Researcher: The target is an SCP domain-containing protein from Actinomycetes, possibly just one domain of it: MTTKVSTQSPPSTDEQIVEEVLAHINAARKAEGLAALQLDDDLSRASALHNKLMINGCGLSHQCSGEGDIGKRFSAQGVRWSSAGENIGFGSSGSSAAAMIKAANGLTDSMLAETPPNDGHRKNLLSKGFTRIGLSIVRDSKGVTWMTQDFVG

The starting nanobody, numbered sequentially rather than by an antibody scheme, is: QVQLVESGGGLVQAGGSLRLSCAASGLTGSINIFGWFRQAPGKEREFVAAIMRGGTTYYADSVKGRFTISRDNSKNTQYLQMNSLKPEDTAVYYCAAQEWDPEKGLPIALYWGQGTQVTVSS

Computed backbone of the complex, before any changes:
Amino acid sequence: MTTKVSTQSPPSTDEQIVEEVLAHINAARKAEGLAALQLDDDLSRASALHNKLMINGCGLSHQCSGEGDIGKRFSAQGVRWSSAGENIGFGSSGSSAAAMIKAANGLTDSMLAETPPNDGHRKNLLSKGFTRIGLSIVRDSKGVTWMTQDFVG
Amino acid sequence: QVQLVESGGGLVQAGGSLRLSCAASGLTGSINIFGWFRQAPGKEREFVAAIMRGGTTYYADSVKGRFTISRDNSKNTQYLQMNSLKPEDTAVYYCAAQEWDPEKGLPIALYWGQGTQVTVSS
């Protein structure tokens, strides 16, 4: 049996990480009886711009100097939405895709493990009202991986 | 089970200093990330500072150069030295800690303290 030769380039490291992190989020949603979130490239672009600001001096914040609130950020990338949410986090990781995936999935699991009244991240991840997600996972020069999860419905 | 207890808040004149402490107890794992967040009346909770197990630190732009976070892993305690305080620093300050399972290499949970009031008078 001959193996079919691929005519498509393999996904970039960033695409591999996003695919695995999305799969992890959607597995958690499926376990709760929820529909899978669809990855939205424009929303992911908003996520990436925000990650860049956080890494470059803003710190962990939903609104950095020089940008609008999450709704304005999403609209600026052409995303139409009626509801919006955002989760952000960071944690140490090695530089490999596998290490960054482990860090991002670990942060997601920590968010899913939240209990009231401090369960806002969990509420976003398990919202019935959101249908699309944007993701950015970036490792900075200090060896820390930053994640932005943006949600719209 | 896990408890975070903040101390060191209070009233201080602008330009003054305070040192916040937060001790964690009841852990089954260890603390990967300690952090401080603050919330002023009518505003969302905002990031102030974080320190990783390995000593790497992060600060919000509004506090860089004025605040210093540190940790004592043997006591499961973190500290926030706040210098050159401004009225804008007035808020309830919340300790946050991410518990880590060293065998699985994964975070277990994120815990919050009850908060300590910091008031900076002009």

What is the site like?

Modeller: Target strands supply Phe90 to Ser92, Asp140, Val144 and Trp146. Loops add Gly57 to His62 and Lys142, and helical residues include Lys102, Gly106, Leu107 and Ser110. Every structure and outcome here comes from computation, with nothing measured in a lab.

Researcher: The starting binder has no reliable placement, so its Tyr58 in CDR2 and Ile108 in CDR3 have no known partners. If we make Y58F/I108D, do we lose affinity?

Modeller: Yes, predicted affinity falls. The placement stays uncertain, and neither swap can be blamed individually.

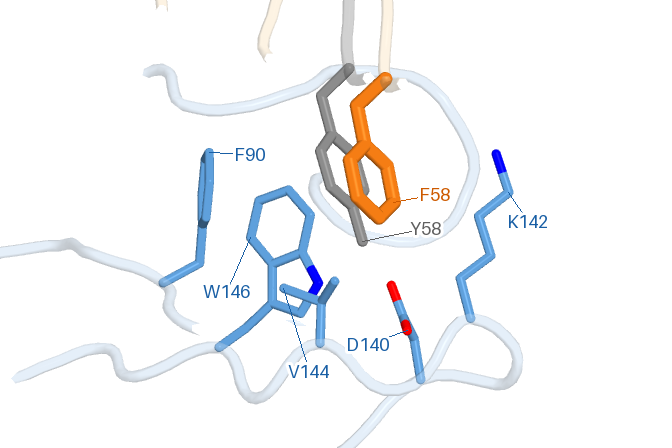
Y58F near target Phe90, Asp140, Lys142, Val144 and Trp146, with the old side chain gray, the new one orange and target residues blue. Here and below, any dashes link polar atoms that lie close in one sampled model; the text counts only contacts that most of the models share.

Researcher: Would Y58K alone, again from the start, be a gain or a loss?

Modeller: A predicted loss. A flexible cation replaces the aromatic ring, but there are no dependable contacts to explain the result.

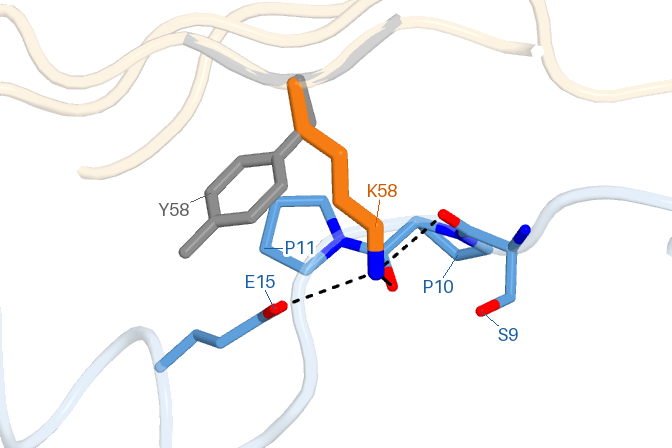
Y58K near target Ser9, Pro10, Pro11 and Glu15, with the old binder laid onto the new pose.

Researcher: Binder Thr56 in CDR2 also lacks a known partner. Would T56I disrupt binding?

Modeller: No, it enhances predicted binding and becomes the running best. The binder settles with Ile56 against target Lys142. Trading a hydroxyl for more hydrocarbon probably suits the lysine's nonpolar stem.

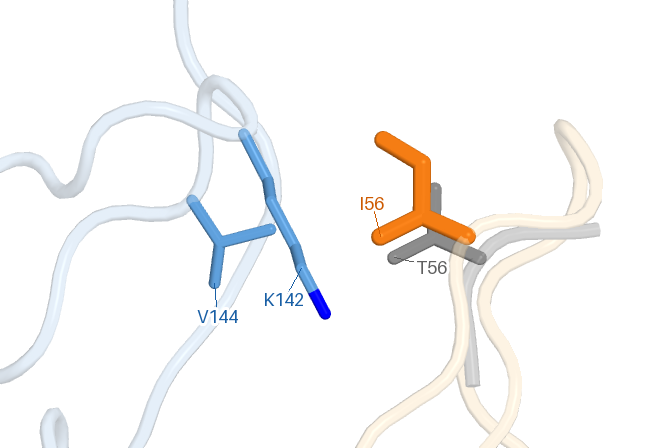
T56I with target Lys142 and Val144.

Researcher: Binder Tyr58 now hydrogen-bonds to target Asp140 and rests against it, Lys142, Val144 and Trp146. After Y58A, how well does it bind?

Modeller: Probably far less well. The model can no longer place it reliably, presumably because a methyl group neither fills the ring's space nor reaches the aspartate.

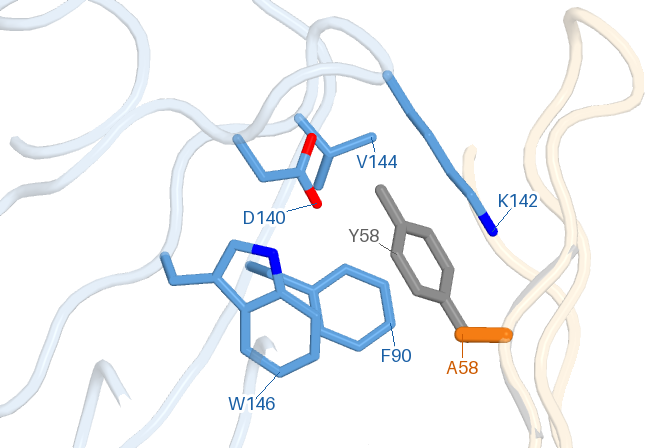
Y58A laid onto the earlier pose, with target Phe90, Asp140, Lys142, Val144 and Trp146.

Researcher: Binder Ala109 in CDR3 only grazes target Ser110. If we make A109N, do we lose affinity?

Modeller: Yes, predicted affinity drops, and the pose becomes uncertain. A larger, polar side chain may fit poorly, though so faint a contact explains little.

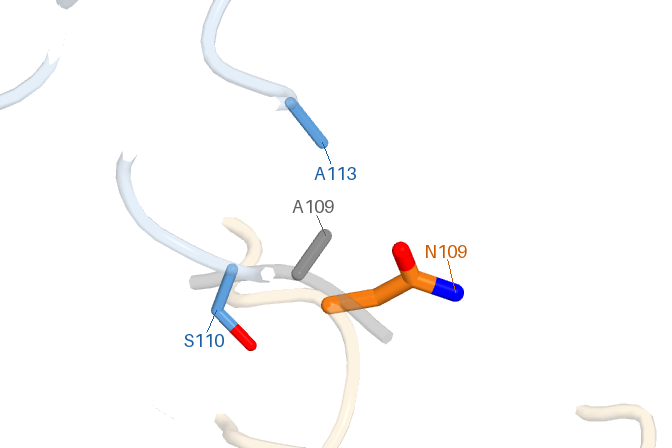
A109N with target Ser110 and Ala113.

Researcher: Binder Met52 in CDR2 lies against target Ser92 and Val144. Would M52F be a gain or a loss?

Modeller: A predicted gain, so it joins T56I in the running best. Phe52 keeps Val144 and exchanges Ser92 for target Phe90 and Gly91. A flat ring likely sits well beside another aromatic and over glycine's exposed backbone. Binder Phe47 also gains a backbone hydrogen bond to target Ser61.

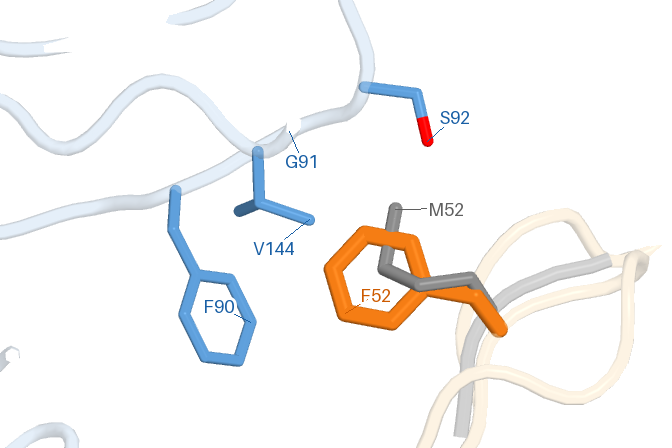
M52F with target Phe90, Gly91, Ser92 and Val144.

Researcher: Binder Ile56 leans on target Lys142. Would I56N disrupt binding?

Modeller: Yes, predicted binding is severely disrupted, leaving no trustworthy pose. Asparagine's polar amide is probably a poor substitute for hydrocarbon along the lysine stem.

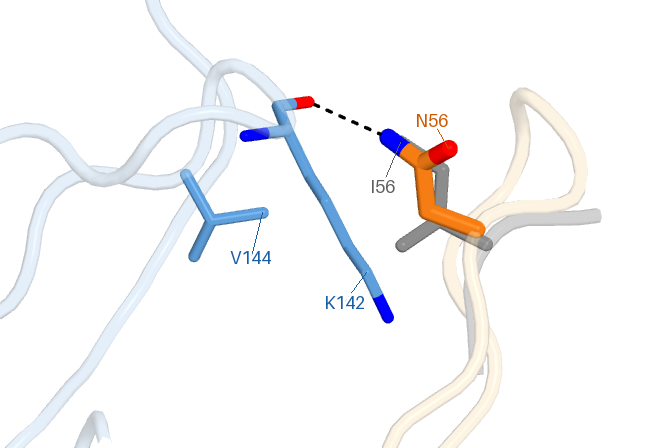
I56N with target Lys142 and Val144.

Researcher: Binder Tyr58 bonds to target Asp140 and touches Lys142, Val144 and Trp146. After Y58V, how well does it bind?

Modeller: Probably much less well. Val58 retains only Trp146. Binder Phe52 picks up target Ser92, but the Phe47 bond to Ser61 goes. A short hydrophobic group apparently cannot replace tyrosine's reach and hydroxyl.

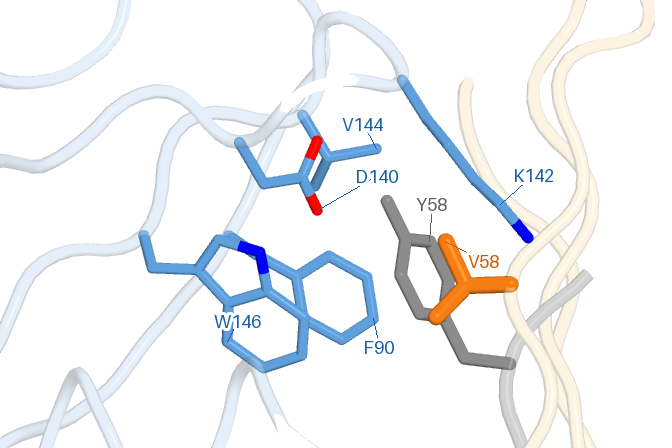
Y58V with target Phe90, Asp140, Lys142, Val144 and Trp146.

Researcher: Back at binder Ile56, against target Lys142: if we make I56L, do we lose affinity?

Modeller: Yes, predicted affinity falls sharply, and the placement becomes unreliable. Leucine is similarly greasy but branches farther from the backbone. Together with the threonine and asparagine results, that suggests both shape and hydrophobicity matter.

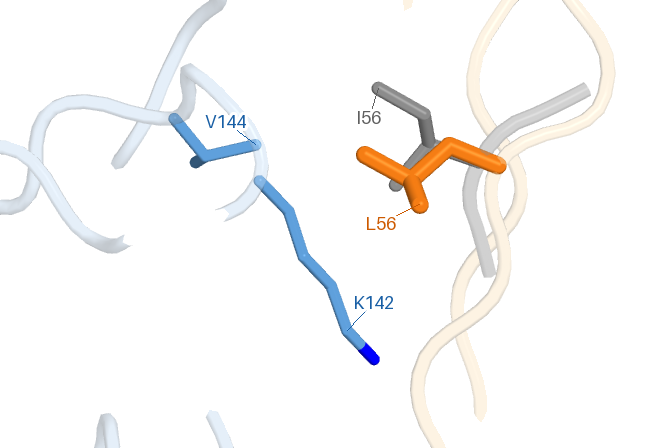
I56L with target Lys142 and Val144.

Researcher: Binder Phe52 meets target Phe90, Gly91 and Val144. Would F52W be a gain or a loss?

Modeller: A large predicted loss, with no settled pose. The double ring may be too bulky for a space that accepts methionine and favors phenylalanine.

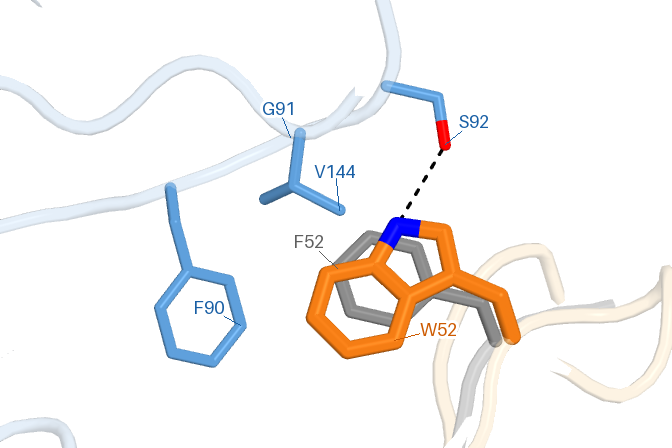
F52W with target Phe90, Gly91, Ser92 and Val144.

Researcher: Would Y58H disrupt binding, given binder Tyr58's bond to target Asp140 and contacts with Lys142, Val144 and Trp146?

Modeller: Yes, heavily, in the prediction, and the pose is unresolved. Histidine is aromatic and can hydrogen-bond, but is probably too short to bridge this patch.

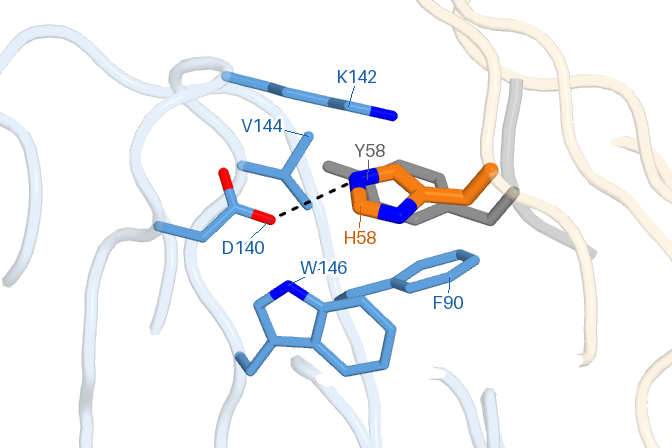
Y58H with target Phe90, Asp140, Lys142, Val144 and Trp146.

Researcher: F52D/Y58W replaces the binder's ring at target Phe90, Gly91 and Val144, plus its tyrosine at Asp140, Lys142, Val144 and Trp146. How well does it bind afterward?

Modeller: Probably far less well, with no dependable placement. Aspartate may put charge on a nonpolar surface, and tryptophan lacks the hydroxyl, but their effects cannot be separated.

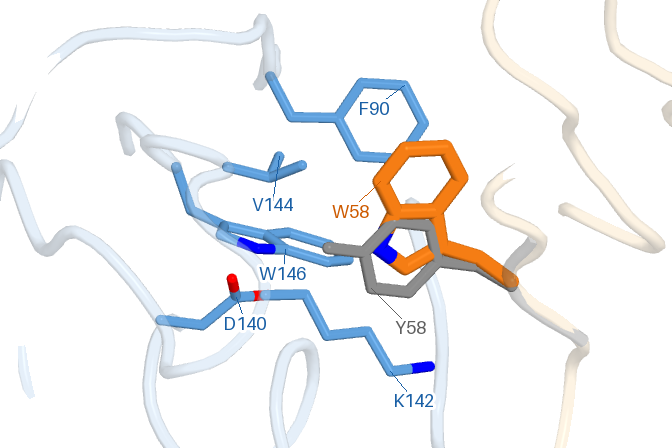
Y58W laid onto the earlier pose, with target Phe90, Asp140, Lys142, Val144 and Trp146.

Researcher: Binder Ile33 in CDR1 touches target Phe90, while Gly105 in CDR3 has no consistent partner. If we make I33F/G105E, do we lose affinity?

Modeller: No, predicted affinity rises greatly, making this the running best. Phe33 stays on Phe90, and Glu105 forms a salt bridge with target Lys102. Binder Asn32 gains a hydrogen bond to target Ser92, Trp100 settles against that serine, and Gln98 bonds to Phe90's backbone, while binder Pro107 leaves target Ser110. Aromatic contact and charge pairing could both help, but this round isolates neither.

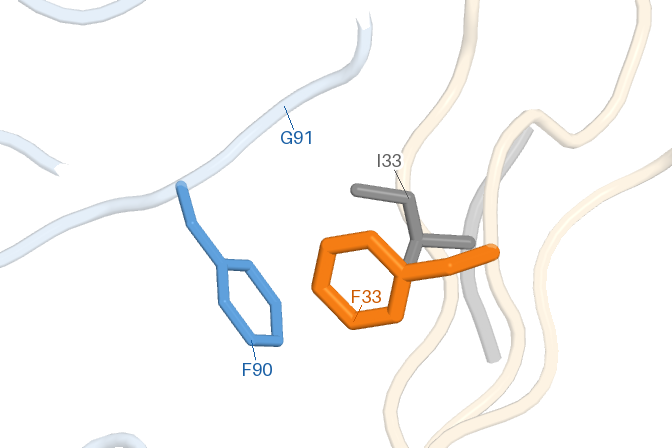
I33F with target Phe90 and Gly91.

Researcher: Binder Thr57 in CDR2 makes a backbone hydrogen bond to target Lys142, and Tyr58 still engages Asp140, Lys142, Val144 and Trp146. Would T57L/Y58D be a gain or a loss?

Modeller: A steep predicted loss, leaving the pose in doubt. Leucine could in principle keep a backbone bond, so suspicion falls on the aspartate, though the pair cannot establish that.

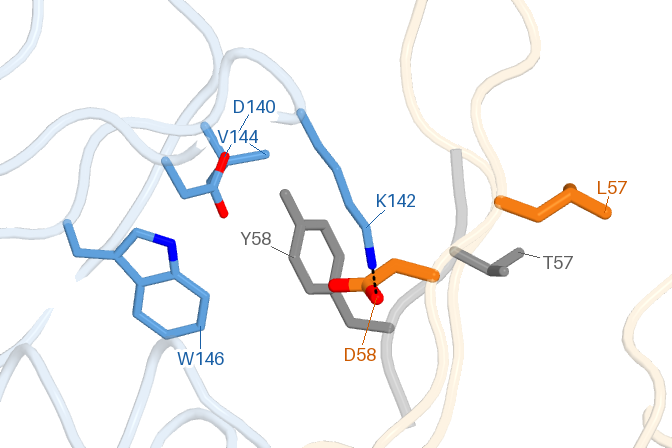
T57L/Y58D with target Asp140, Lys142, Val144 and Trp146.

Researcher: Would Y58D alone, replacing that same tyrosine, disrupt binding?

Modeller: Yes, predicted binding is badly disrupted, again without a credible pose. This swap suffices by itself, so T57L's effect remains unknown. Aspartate gives up the ring and probably repels target Asp140.

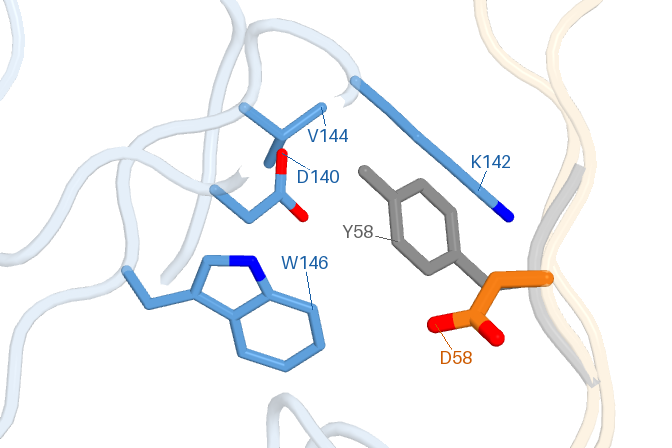
Y58D laid onto the earlier pose, with target Asp140, Lys142, Val144 and Trp146.

Researcher: Which design is best overall?

Modeller: The one carrying I33F/M52F/T56I/G105E, with a confidently modelled interface and far better predicted binding than the start: QVQLVESGGGLVQAGGSLRLSCAASGLTGSINFFGWFRQAPGKEREFVAAIFRGGITYYADSVKGRFTISRDNSKNTQYLQMNSLKPEDTAVYYCAAQEWDPEKELPIALYWGQGTQVTVSS

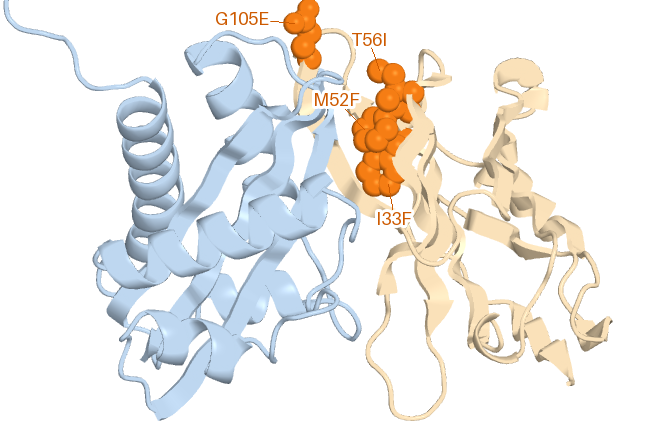
The final complex, target pale blue and binder pale orange, with side chains that differ from the start as orange spheres.

Researcher: What does this target want from a binder?

Modeller: The predictions favor tyrosine at binder position 58, bonding to target Asp140 and covering Lys142, Val144 and Trp146. They favor isoleucine at 56 against Lys142, and phenylalanine at 52 over Phe90, Gly91 and Val144. Phenylalanine at 33 and glutamate at 105, facing target Phe90 and Lys102 respectively, are supported only as a pair.

Other modelled contacts were never varied: binder Phe37 and Phe47 on target Leu60, Asp61 on Gly57, and CDR3's Lys104, Leu106 and Pro107 along the helix bearing Lys102. The predictions argue against small, charged or histidine replacements at binder position 58, leucine or polar residues at 56, tryptophan at 52, and asparagine at 109.